Designing a minibinder against a Streptosporangiaceae polyketide cyclase family protein

The target is a Streptosporangiaceae protein annotated as polyketide cyclase / dehydrase and lipid transport.

Target sequence: MGGREHHGTRALGALAEVAFGTASDLTRLDRWLPEGISAVPADGDAVTVRWRAGDREGETRCTVSVVPERLRLEWRAEGPAGASGWLEVGENGAGSSRVEVCLRTAGGGPGEETVDELLEQALRNLDREVGENFTAG

Starting binder: QKKYPSGFHALFTVFVLLQYGELDEEAVELRRKAFEALKKEDIEKYKKYLLRFFEVIEERRRAN

Here is the predicted structure of the unmutated complex.
């Protein structure tokens, strides 16, 4: 019971496999991270977020799993709250698809009320990326 | 030019920031500011608050 779920969904203007390819492209994580923070692949499905500020440094580890037969991406944190999430793309007919995303958190903090808005924004940005990848060829 | 975070980066950032529970007031405020900056697509403030958030949570870990 502990925690909160945040859920989002959006129709996308591409076939499901194309949209999933865009959504699961982990190679662009560093583009938007500040200097001093990196996200690097580790053994298996793990991704380590490393950070350094002055003479301090640390890391956070999470698992990112791709389930291609379901067009599904899952991630789980190793932190004490056990936060997790998933994204799944399905067919929506007529050359279109629908993405669903869910984030599960420990819940209960200030700023959490904006998470649903952030999910909607993220899905709009994915929609734009899918359109750009599809048309840029 | 693209001036917005990728959809996956935004989802990953929200996930990473929300996995930390039991934060003191300073860390909670930094997370809130990072979320607001991300909502406004203000990438420079987002990066600033994200880095500061990690600094603060590590300082608290070492103090305990």
């Amino acid at each position: 019971m502990g925690g909160r779920e945040h859920h989002g969904t959006r129709a996308l203007g591409a076939l499901a496999e194309v949209a999933f390819g865009t959504a699961s492209d982990l190679t662009r994580l560093d583009r938007w991270l500040p200097e001093g923070i990196s996200a690097v692949p580790a053994d298996g499905d793990a991704v380590t977020v490393r950070w350094r500020a002055g003479d301090r440094e640390g890391e956070t580890r999470c698992t990112v799993s791709v389930v291609p037969e379901r067009l599904r991406l899952e991630w789980r944190a190793e932190g004490p709250a056990g936060a997790s999430g998933w994204l799944e793309v399905g067919e929506n007919g007529a050359g279109s698809s629908r993405v669903e995303v869910c984030l599960r958190t420990a819940g209960g903090g200030p700023g959490e009320e904006t998470v649903d808005e952030l999910l909607e924004q993220a899905l709009r940005n994915l929609d734009r990326e899918v359109g750009e990848n599809f048309t840029a060829g | 030019q693209k001036k917005y975070p990728s959809g996956f980066h935004a989802l990953f950032t929200v996930f990473v920031l929300l996995q930390y529970g039991e934060l003191d007031e300073e860390a909670v405020e930094l997370r809130r500011k990072a979320f607001e900056a991300l909502k406004k697509e203000d990438i420079e403030k987002y990066k600033k608050y994200l880095l500061r958030f990690f600094e603060v949570i590590e300082e608290r870990r070492r103090a305990n």

All structures and binding effects here are computed predictions, not experimental measurements.

Q: The binder's His9, in helix 1, packs against target Trp32 and Leu33, and its Arg62, in helix 3, lies near the like-charged target Arg56. Will the target be bound less tightly after H9Y and R62D?

A: Yes, less tightly, by prediction, so the starting design remains the reference. The variant cannot be placed reliably, and neither substitution can be blamed alone.

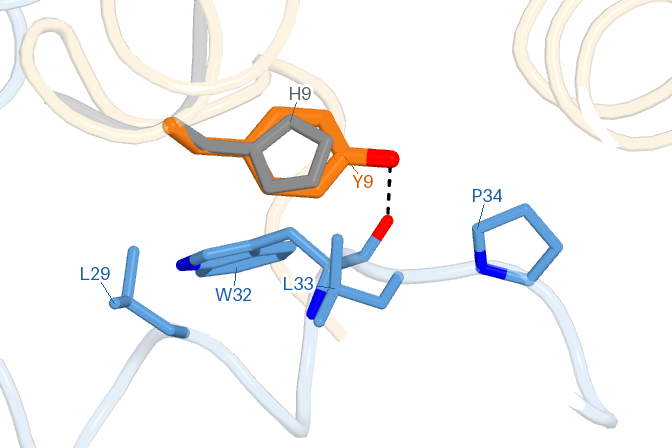
H9Y, with the old side chain gray, the new one orange, and target residues including Trp32 and Leu33 blue. Only one of the repeated predictions is pictured each time, with dashes for its possible hydrogen bonds; the text follows the consensus of the predictions, so the two can differ.

Q: In binder helix 2, Lys39 touches target Leu118 and forms a salt bridge with Glu117. Would K39M be a gain or a loss for binding?

A: A predicted loss. Methionine is similarly long but uncharged, so the missing salt bridge is the likely cost.

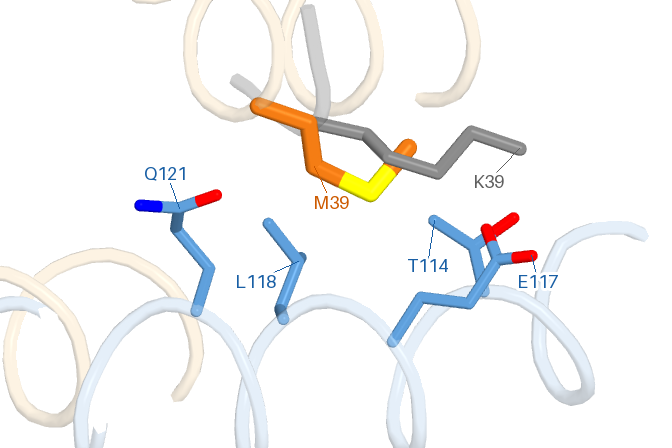
K39M beside target Glu117 and Leu118.

Q: In binder helix 1, Phe12 meets target Leu29, Val49 and Cys62, while Leu18 meets target Thr105 and Val115. What do F12Y and L18A do to binding?

A: They weaken modelled binding. The new geometry is uncertain, but a hydroxyl among nonpolar neighbours or a gap left by leucine could each hurt.

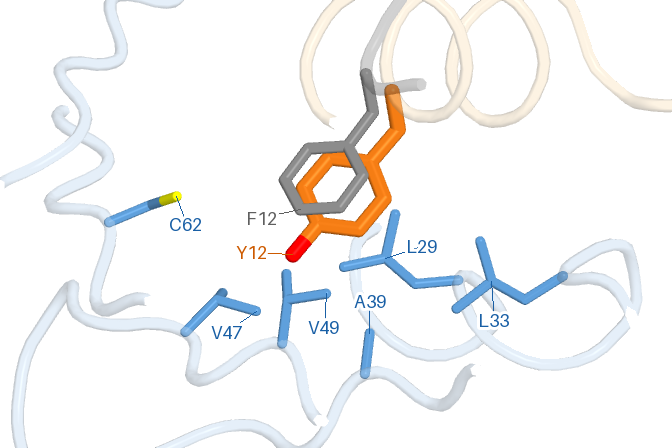
F12Y among target Leu29, Val49 and Cys62.

Q: Glu41, in a binder loop, hydrogen-bonds to target Gln121 and pairs with Arg128. Will E41F loosen the binder's hold?

A: Yes, the predicted hold is looser. Phenylalanine can supply neither polar interaction, which probably explains the decline.

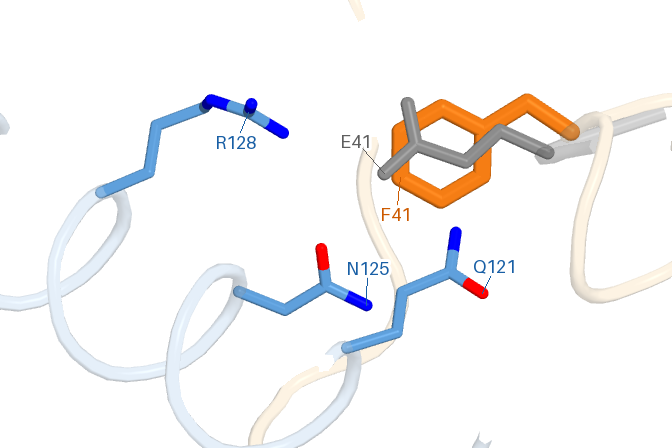
E41F near target Gln121, Asn125 and Arg128.

Q: The backbone of binder Gly7, in helix 1, hydrogen-bonds to target Glu129, and binder Lys39 pairs with target Glu117. Would G7Q with K39N be a gain or a loss?

A: A computed loss, with no dependable structure. Removing the lysine's charge again may be enough, so the glutamine's effect is unclear.

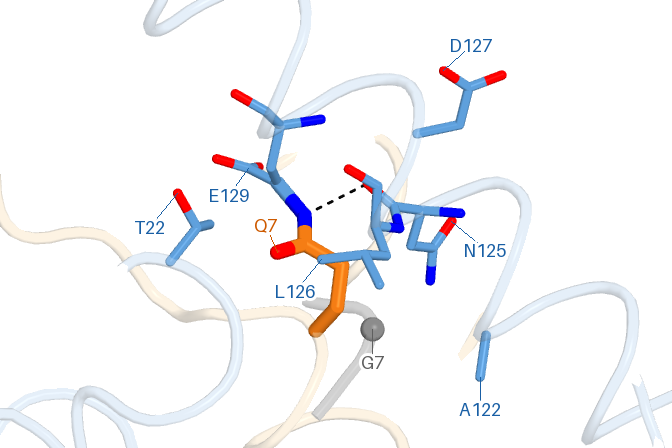
G7Q near target Leu126 and Glu129.

Q: Binder Glu58, in helix 3, rests on target Trp51, while binder Glu41 engages target Gln121 and Arg128. What do E41L and E58M do to binding?

A: They are predicted to weaken it. That fits a need for the polar contacts at position 41, though Met58 may contribute.

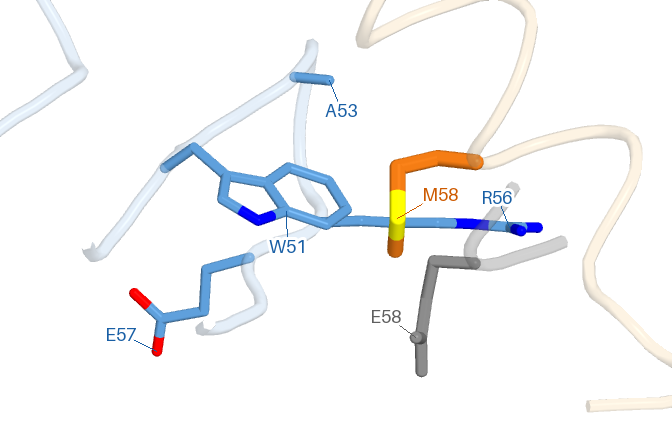
E58M beside target Trp51 and Arg56.

Q: Pro5, in the binder's opening loop, makes a backbone hydrogen bond to target Asn125, and Gln19, in binder helix 1, touches target Ala77. Will binding be less tight after P5L and Q19W?

A: Yes, far less tight in the prediction. No trustworthy arrangement emerges; the loop may miss proline's rigidity, or tryptophan may be too bulky.

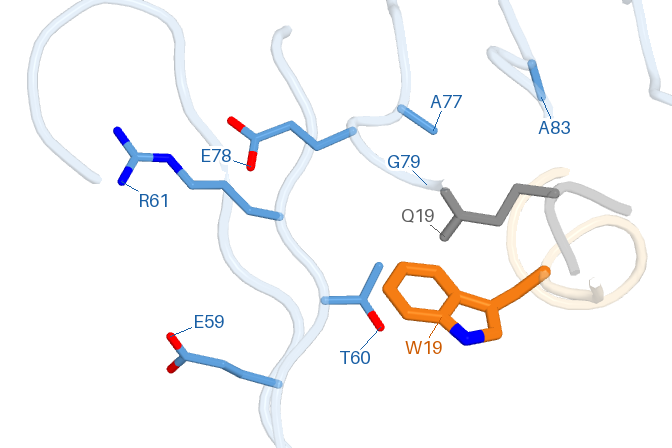
Q19W overlaid on the reference's pose, near target Thr60 and Ala77.

Q: Binder Phe8, in helix 1, contacts target Leu26, Leu29, Leu73 and Trp75. Binder Leu51, in helix 3, contacts target Ile37 and Ala53. Would F8S with L51Y be a gain or a loss?

A: A predicted gain, and this variant becomes the reference. Ser8 only grazes target Ala23, Asp25 and Leu29. Tyr51 keeps leucine's partners, adds target Pro34 and hydrogen-bonds to the backbone of Gly54. Binder Pro5 and Ser6 now reach target Trp32, although some nonpolar contacts disappear elsewhere. Removing the phenyl ring may let the binder settle differently, but the two effects cannot be separated.

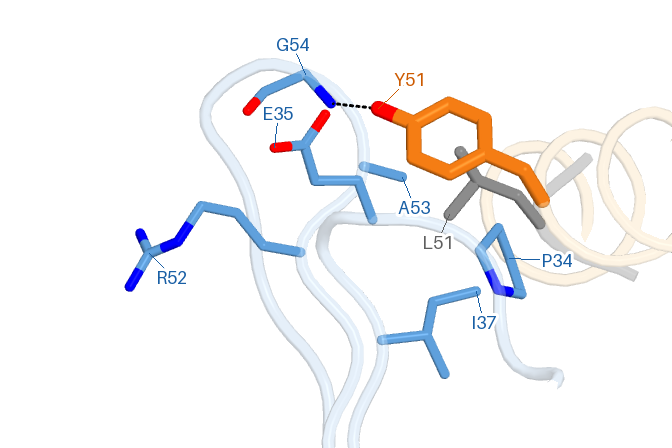
L51Y beside target Pro34, Ile37, Ala53 and Gly54.

Q: Tyr4, in the binder's opening loop, lies against target Asn125, Arg128 and Glu129 and hydrogen-bonds to Glu132. Binder Tyr51 has the contacts just described. What do Y4S and Y51K do to binding?

A: They weaken computed binding. Ser4 merely brushes target Trp32 and Arg128, and Lys51 retains only target Pro34. Lost packing at either site could be responsible.

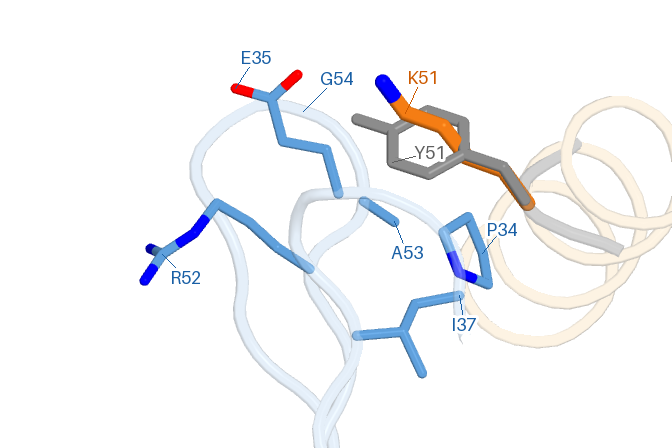
Y51K near target Pro34, Ile37 and Ala53.

Q: Val14, in binder helix 1, sits against target Leu103 and Leu118. Will the target be held less tightly after V14S?

A: Yes, predicted binding falls sharply. The variant's placement is unresolved, but a small polar serine presumably suits two leucines poorly.

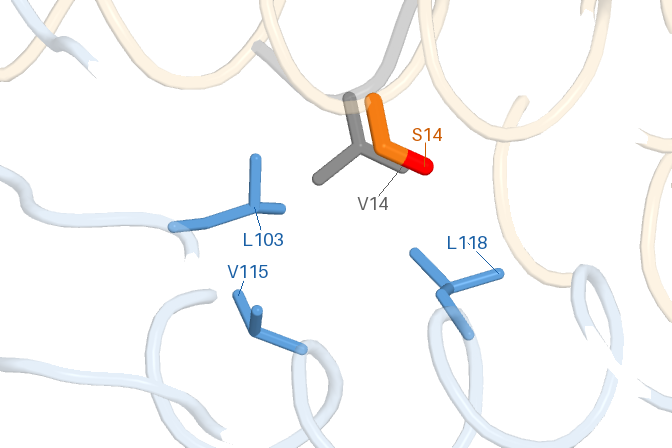
V14S among target Leu103, Val115 and Leu118.

Q: Of two binder loop residues, Ser6 touches target Trp32 and Tyr20 hydrogen-bonds to target Thr60. Would S6Q with Y20T be a gain or a loss?

A: A large predicted loss. Glutamine might crowd the tryptophan, or threonine fall short of tyrosine's partner, but no reliable structure settles this.

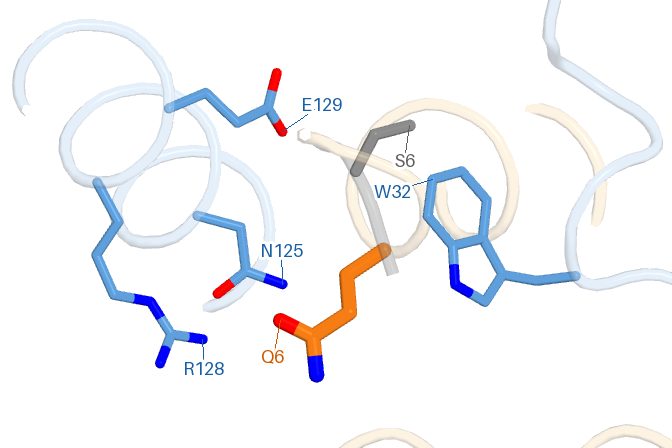
S6Q overlaid on the reference's pose, near target Trp32 and Glu129.

Q: The binder's Pro5 and its helix 3 residue Ile43 both lean on target Trp32, and the proline's backbone bonds to target Asn125. What do P5H and I43W do to binding?

A: They greatly weaken it in the model. Two larger rings may overcrowd the space around Trp32, though their positions are uncertain.

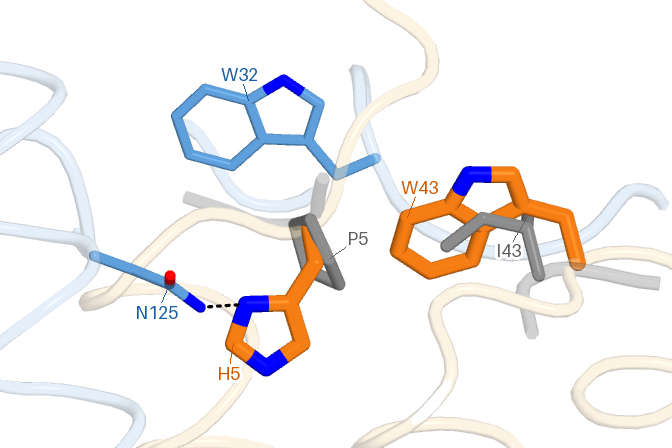
P5H and I43W with target Trp32 and Asn125.

Q: Binder Ser6 and Ile43 also share target Trp32. Will S6N with I43G make binding less tight?

A: Yes, much less tight, as computed. Glycine removes a packing side chain and can destabilise a helix, but asparagine may also be at fault.

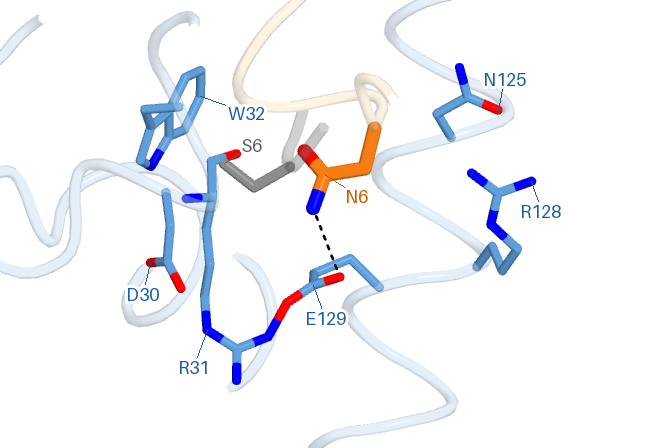
S6N near target Arg31, Trp32 and Glu129.

Q: Binder Gly7 offers only its backbone hydrogen bond to target Glu129. Would G7A be a gain or a loss?

A: A modelled gain, and Ala7 joins the reference. It keeps the bond and adds packing against target Leu126. Binder Glu41 gains a hydrogen bond to target Asn125, while binder Ala10 leaves target Ala122. The methyl probably fills a small space and steadies the helix.

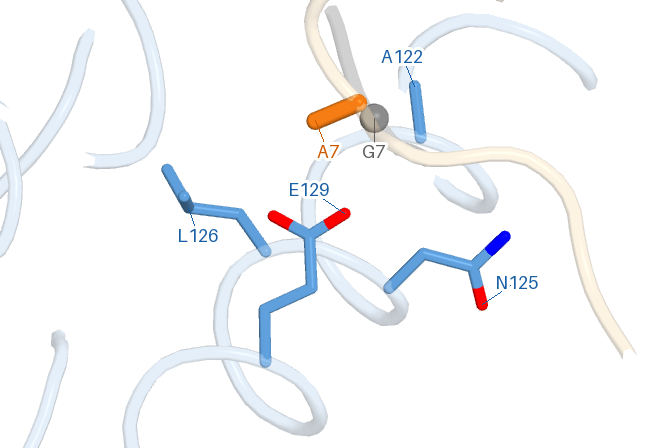
G7A beside target Leu126 and Glu129.

Q: Binder Tyr51 covers target Pro34, Ile37 and Ala53 and bonds to the Gly54 backbone. What does Y51Q do to binding?

A: It weakens predicted binding severely. Gln51 keeps target Pro34 and finds a hydrogen bond to the Arg52 backbone, but loses Ile37 and Ala53. Nonpolar packing seems to matter more here than simply having a hydrogen bond.

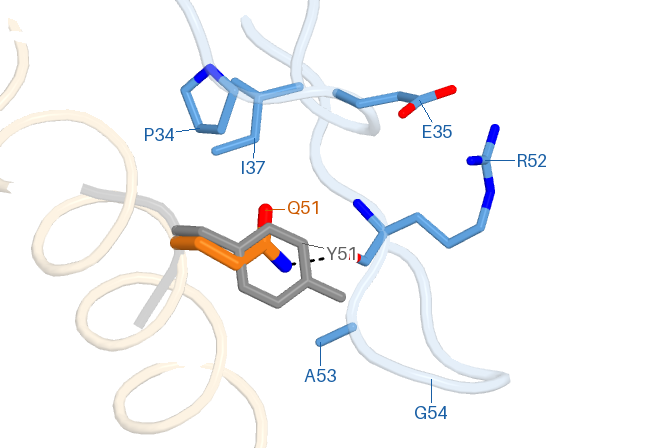
Y51Q near target Pro34, Ile37 and Arg52.

Q: In binder helix 3, Lys47 lies along target Trp32, Leu33 and Pro34, and Arg62 touches target Arg56 despite their like charges. Will K47L and R62Q loosen binding?

A: Yes, looser binding is expected. Leu47 reaches only Pro34, Gln62 still touches Arg56, and binder Lys2 and Ser6 lose Trp32. Reduced packing around that tryptophan plausibly outweighs any relief of repulsion.

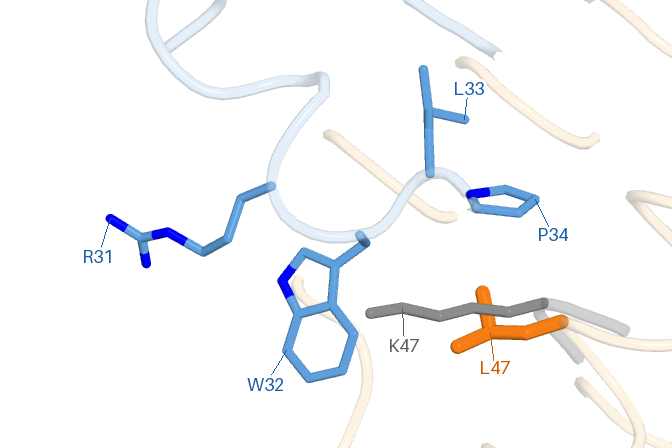
K47L beside target Trp32, Leu33 and Pro34.

Q: Binder Tyr4 rests against target Asn125, Arg128 and Glu129 and hydrogen-bonds to Glu132. Binder Glu41 bonds to target Gln121 and Asn125 and pairs with Arg128. Would Y4S with E41K be a gain or a loss?

A: A large computed loss. The structure is uncertain, but lysine probably turns the attraction to target Arg128 into repulsion, and serine is unlikely to replace the ring's packing. Either could contribute.

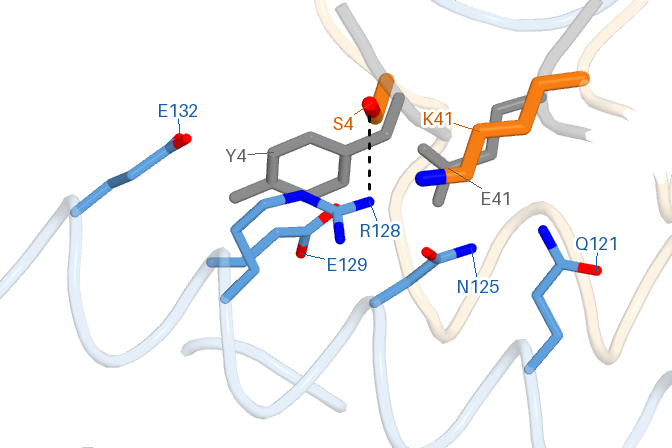
Y4S and E41K near target Gln121, Asn125, Arg128 and Glu132.

Q: Val28, in binder helix 2, touches target Pro110, and binder Tyr51 still engages target Pro34, Ile37, Ala53 and Gly54. What do V28A and Y51L do to binding?

A: They strengthen predicted binding, and both are kept. Ala28 still touches Pro110. Leu51 gives up Ala53 and the hydrogen bond but holds Pro34 and Ile37, while binder Leu11 gains target Val101. These contacts do not clearly explain the improvement, and neither substitution can claim it alone.

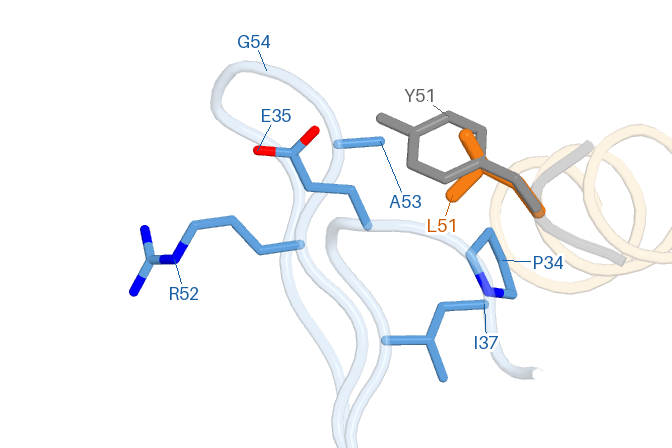
Y51L beside target Pro34 and Ile37.

This variant is the best overall, with far better predicted binding than the start. It carries G7A, F8S and V28A, with position 51 back at leucine.

Final binder: QKKYPSASHALFTVFVLLQYGELDEEAAELRRKAFEALKKEDIEKYKKYLLRFFEVIEERRRAN

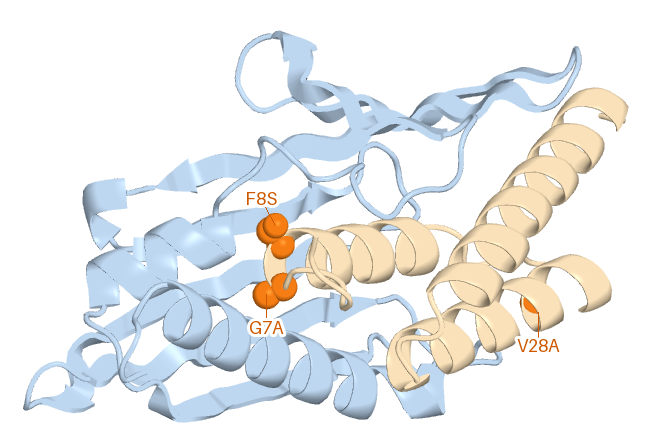
The final complex, with the target pale blue, the binder pale orange and side chains that differ from the start as orange spheres.

What, then, does this target want? The predictions favour a nonpolar face on binder helix 1, made of Leu11, Phe12, Val14, Phe15 and Leu18. Val14 has the clearest support, while Leu11 and Phe15 are implicated by contacts alone. Alanine is preferred to glycine at position 7. Small residues at 8 and 28 belong to the best design, though neither is tested alone. Position 51 appears to need a hydrophobic side chain that reaches target Ile37, such as leucine or tyrosine.

The predictions also favour keeping two charge pairs, binder Lys39 with target Glu117 and binder Glu41 with target Arg128. Paired substitutions suggest retaining binder Tyr4, along with Pro5, Ser6, Ile43 and Lys47 around the target's Trp32. They argue against crowding or stripping that cluster, and the single substitutions argue against breaking either salt bridge, serine at 14 and glutamine at 51.